Minibinder mutants against GlcG protein

Target, GlcG protein: MQTTLNLGEAEARLAIDACVHALKTRGKAGVVAVGDSHGELLALWRTDGCALPPIVIAQNKVYTAARVRGPSGDLGRAAQIDGSDVHYHGDARYVGWDGGAPVIYNGQCIGAVAVSGLSGVEDLEIAHIGITAILNSLDA

Starting binder: EKPKFERARIWYDELAKRYYLFLYTKRGTMLAVYVFDENGELLEGQLIYPVDLDGESPKEIFDRYFEEFLEERR

All structures and outcomes here are computed, and none has been checked by experiment.

The binder mutant R27→L + Y49→F comes out behind the starting design in the prediction. Binder R27 has no steady contact, but Y49 hydrogen-bonds to target D74 through a hydroxyl that phenylalanine lacks. That loss may matter, though the mutant cannot be placed reliably on the target.

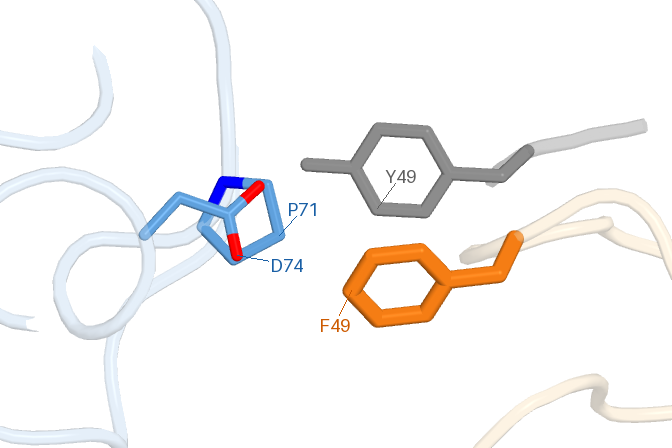
Y49→F beside target P71 and D74, with the old side chain gray, the new one orange and target residues blue. These views use one predicted model apiece and draw its polar contacts as dashes; the text goes by what most predictions agree on, which may be fewer bonds.

F22→W + M30→E is predicted to weaken binding. In the starting design, strand residue F22 rests on target E125, and loop residue M30 lies across target L124, E125 and H128. The new pose is uncertain, but tryptophan could crowd the site and glutamate could repel E125.

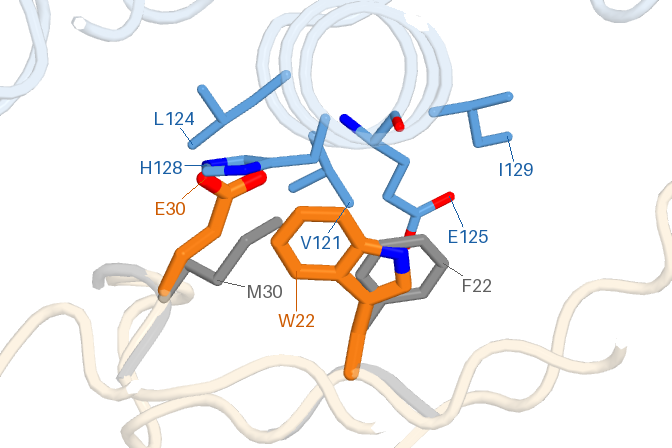
F22→W + M30→E overlaid on the earlier pose, near target L124, E125 and H128.

F22→Y + M30→K also falls behind in the prediction, again without a dependable pose. Either charge at position 30 has now accompanied a loss, which would fit a need for nonpolar packing, but F22 changes both times too.

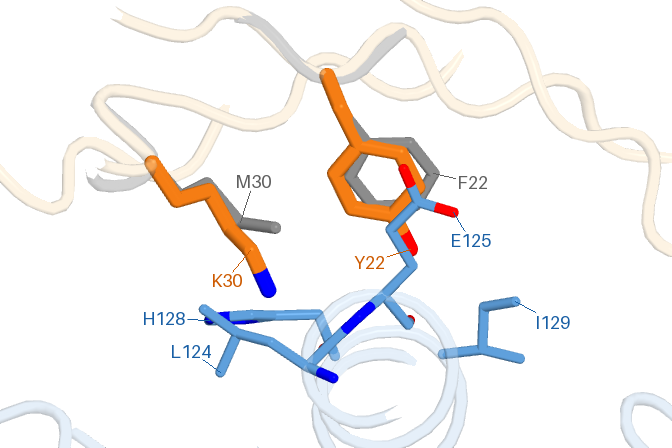
F22→Y + M30→K overlaid on the earlier pose, near target L124, E125 and H128.

With E14→I + F22→S + I48→L, predicted binding weakens. Binder E14 only grazes target H21, while I48 sits against target P71 and H128. Serine removes the ring that covers target E125, a plausible cost, but no trustworthy pose shows which mutation matters.

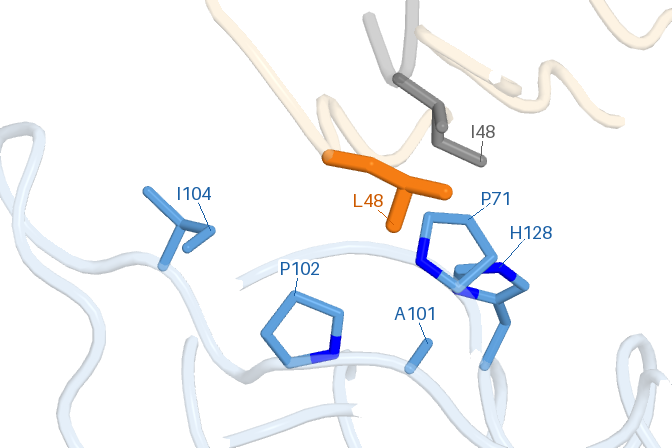
I48→L near target P71 and H128.

E44→R comes out far ahead in the prediction and becomes the current lead. The glutamate, on the binder's fourth strand, only brushes target T132 and N136. Arginine forms a salt bridge with target D139, hydrogen-bonds to N136 and the L135 backbone, and packs against L135. Its reach and positive charge appear to suit this acidic end of the target helix.

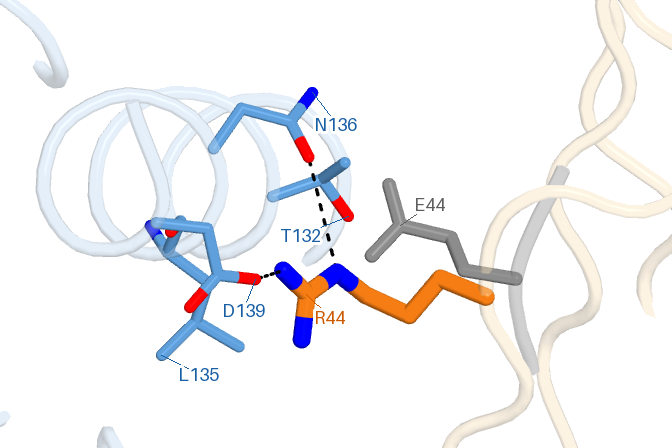
E44→R with target L135, N136 and D139.

T29→N + I48→D + L70→V is predicted to weaken binding sharply. Binder N29 adds a hydrogen bond to the existing contact with target R77, and helix position 70 has no steady contact either way. D48 gives up the packing on target P71 and H128, and binder R44 loses its backbone bond. New contacts form around target H128 and T132, but apparently do not compensate.

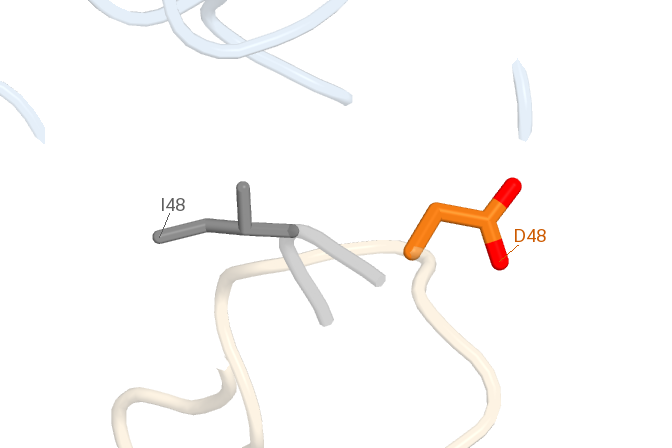
I48→D, with the old binder overlaid on the new pose and no target residue near enough to draw.

L15→D + F22→K + Y24→W lands far behind the current lead in the prediction, with no reliable pose. In the lead, L15 packs against target H21, F22 against E125, and Y24 against V121 while hydrogen-bonding to E125. Charging the nonpolar side chains and removing the tyrosine hydroxyl could each contribute.

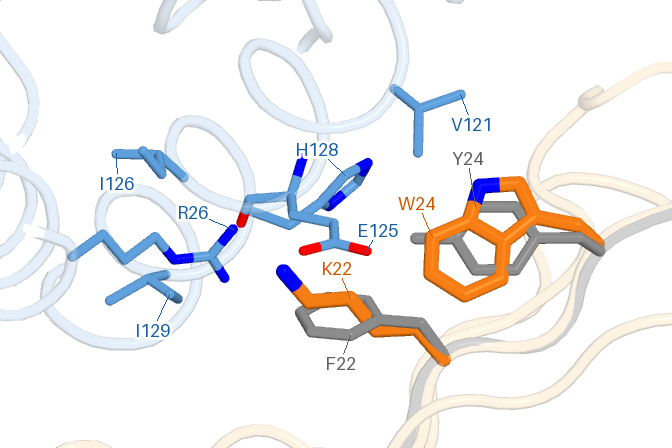
F22→K + Y24→W overlaid on the earlier pose, near target V121 and E125.

A16→Q + I48→S is predicted to strengthen binding and takes over as the current lead. Alanine makes no steady contact from its loop, whereas glutamine reaches target T132 and A133 and hydrogen-bonds to N136 and the backbone of I129 and A133. Binder S48 keeps target P71 but lets go of H128, which binder Q46 now bonds to. R44 loses its backbone bond here too. The glutamine amide is a likely source of the gain, though it is not tested alone.

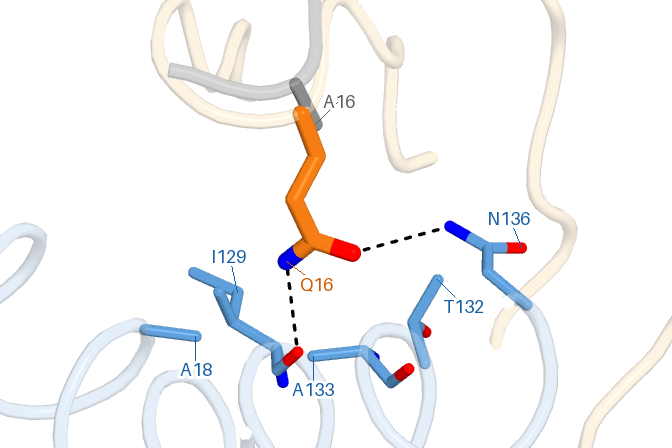
A16→Q with target I129, T132, A133 and N136.

Predicted binding is much weaker for E14→F + F22→K + V35→L. The original side chains lie against target H21, E125 and T132, respectively, and the mutant's placement is uncertain. Every mutant that replaces F22 has lost ground, even with a lysine that might pair with target E125. This suggests the ring matters, although other mutations always accompany it.

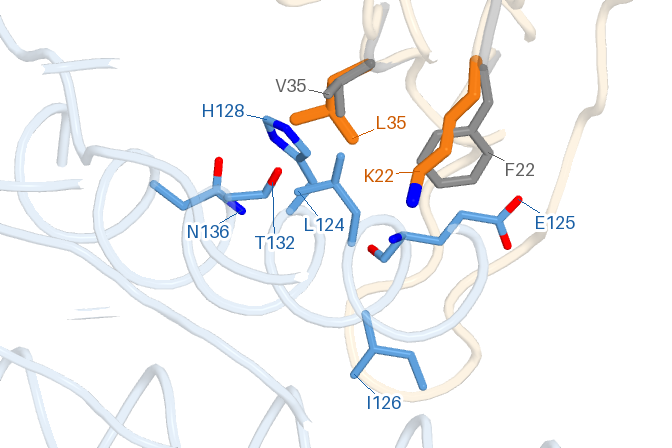
F22→K + V35→L overlaid on the earlier pose, near target E125 and T132.

Y20→F + Q46→I comes out ahead in the prediction and is the new lead. Binder F20 keeps the tyrosine's packing on target I129 and T132, so the hydroxyl seems dispensable. I46 trades glutamine's hydrogen bonds to target H128 and T132 for light contact with these residues, I131 and L135, while binder W11 gains packing on target I129. This partly hydrophobic face may prefer nonpolar side chains, but the contacts do not clearly explain the gain.

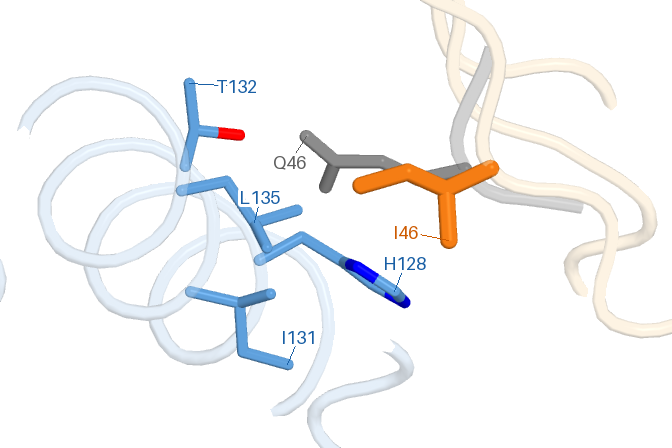
Q46→I with target H128, I131, T132 and L135.

G28→E + I46→H drops far behind in the prediction and yields no dependable pose. Binder G28 lies just within reach of target V121, where glutamate could strain the loop or meet nearby acidic residues. Histidine puts a polar ring where I46 approaches target I131 and L135. Either could be responsible.

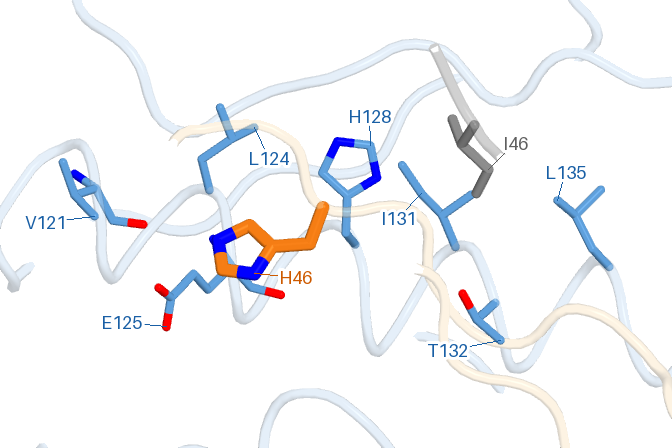
I46→H overlaid on the earlier pose, near target H128, I131 and L135.

For E1→G + W11→E + V33→T, the prediction is stronger binding, and the mutant becomes the current lead. Position 1 has no steady contact before or after. Binder E11 exchanges tryptophan's packing on target T25, R26 and I129 for a salt bridge with R26, despite sitting near the like-charged target E125. T33 retains valine's packing on target H128 and adds a hydrogen bond to it. Binder F22 now reaches target I129, and I46 settles against H128 and I131. The gain may be shared among these changes.

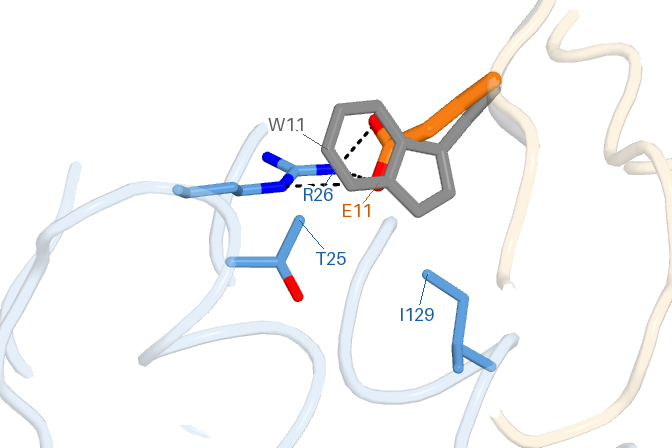
W11→E with target T25, R26 and I129.

I46→T alone is predicted to weaken binding. Threonine hydrogen-bonds to target H128 but loses isoleucine's packing on H128 and I131, and binder T33 loses its own bond to H128. Together with the glutamine and histidine variants, this suggests that position 46 does better with nonpolar bulk than with a polar group.

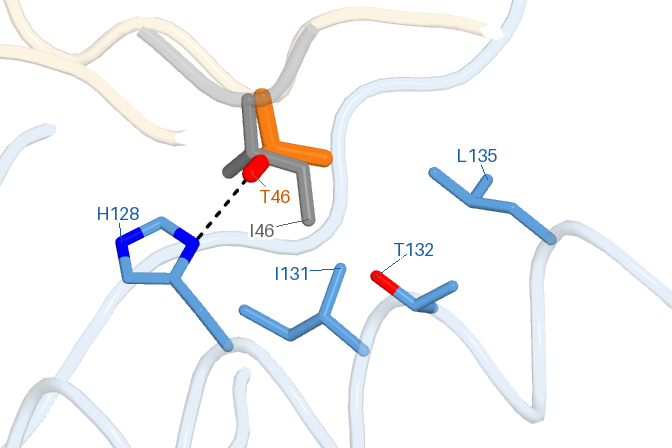
I46→T with target H128 and I131.

R18→H comes out about level in the prediction, so the lead is unchanged. Arginine only skims target N136, while histidine hydrogen-bonds to it, and binder L15 picks up target A18. The extra bond may add little because binder Q16 and R44 already engage N136.

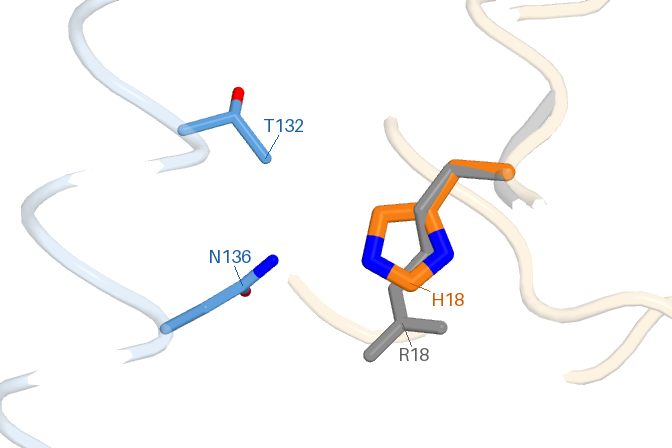
R18→H with target T132 and N136.

D13→E + Q16→D + Y24→I ends up behind in the prediction. Binder E13 improves on aspartate's faint contacts, bonding to target H21 and packing on I129. However, D16 is shorter than glutamine and cannot donate its hydrogen bonds, leaving it only loosely near target A133 and N136. I24 loses tyrosine's bond to target E125 and most of its packing on V121 and E125. These losses probably outweigh the gain.

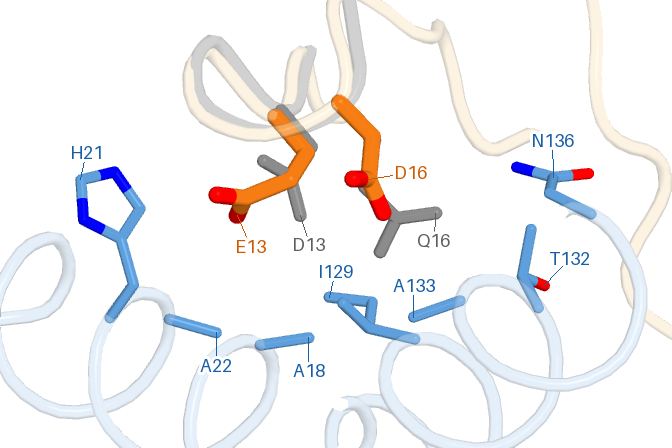
D13→E + Q16→D with target H21, I129, A133 and N136.

Predicted binding weakens with F20→Q. Phenylalanine spans target I129 and T132, whereas glutamine keeps only I129. Since tyrosine also covers both, an aromatic ring seems to be what this strand position needs.

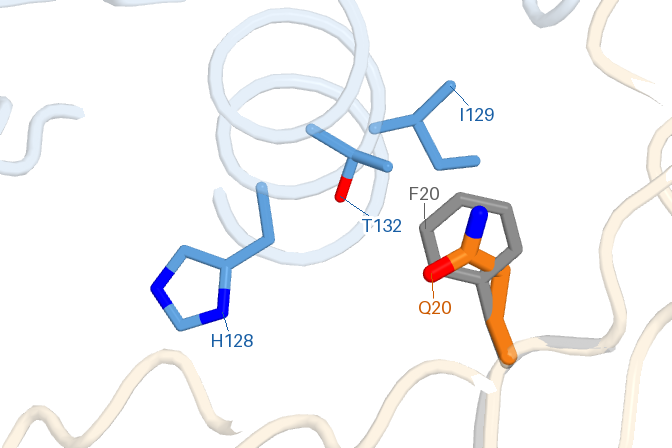
F20→Q with target I129 and T132.

The best design carries E1→G + W11→E + A16→Q + Y20→F + V33→T + E44→R + Q46→I + I48→S. It comes out far ahead of the start in the prediction, with a confidently modelled interface.

Final binder: GKPKFERARIEYDELQKRYFLFLYTKRGTMLATYVFDENGELLRGILSYPVDLDGESPKEIFDRYFEEFLEERR

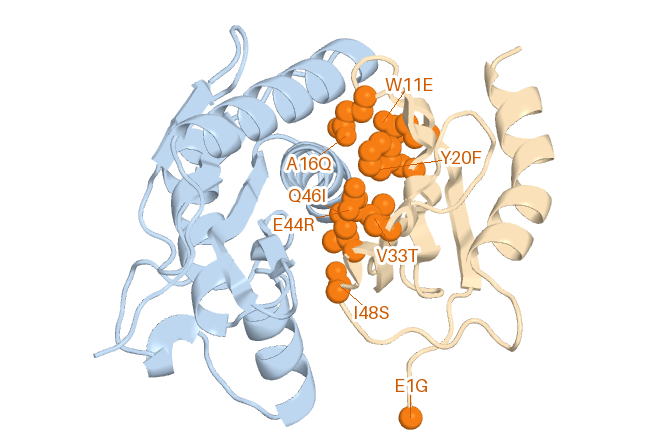
The final complex, with the target pale blue, the binder pale orange and side chains that differ from the start as orange spheres.

The predictions favor a binder that covers the target helix from V121 to D139 with nonpolar packing and well-placed polar partners. The best-supported choices, each tested singly, are arginine at binder position 44 for target N136 and D139, an aromatic ring at 20 over I129 and T132, and isoleucine at 46 against H128 and I131.

Combined mutants also favor keeping binder F22, Y24 and M30 around target E125, L15 on target H21, V35 on target T132, and Y49 for its hydrogen bonds to target D74 and R77. They support a long amide at 16 to reach the helix backbone, a hydroxyl at 33 for target H128, and an acid at 11 for target R26, while a small serine suffices at 48 beside target P71.

The predictions argue against polar replacements at binder positions 20 and 46 and, less certainly, against replacing F22, charging position 30, or putting aspartate at 15, 16 or 48. An added hydrogen bond does not by itself strengthen predicted binding.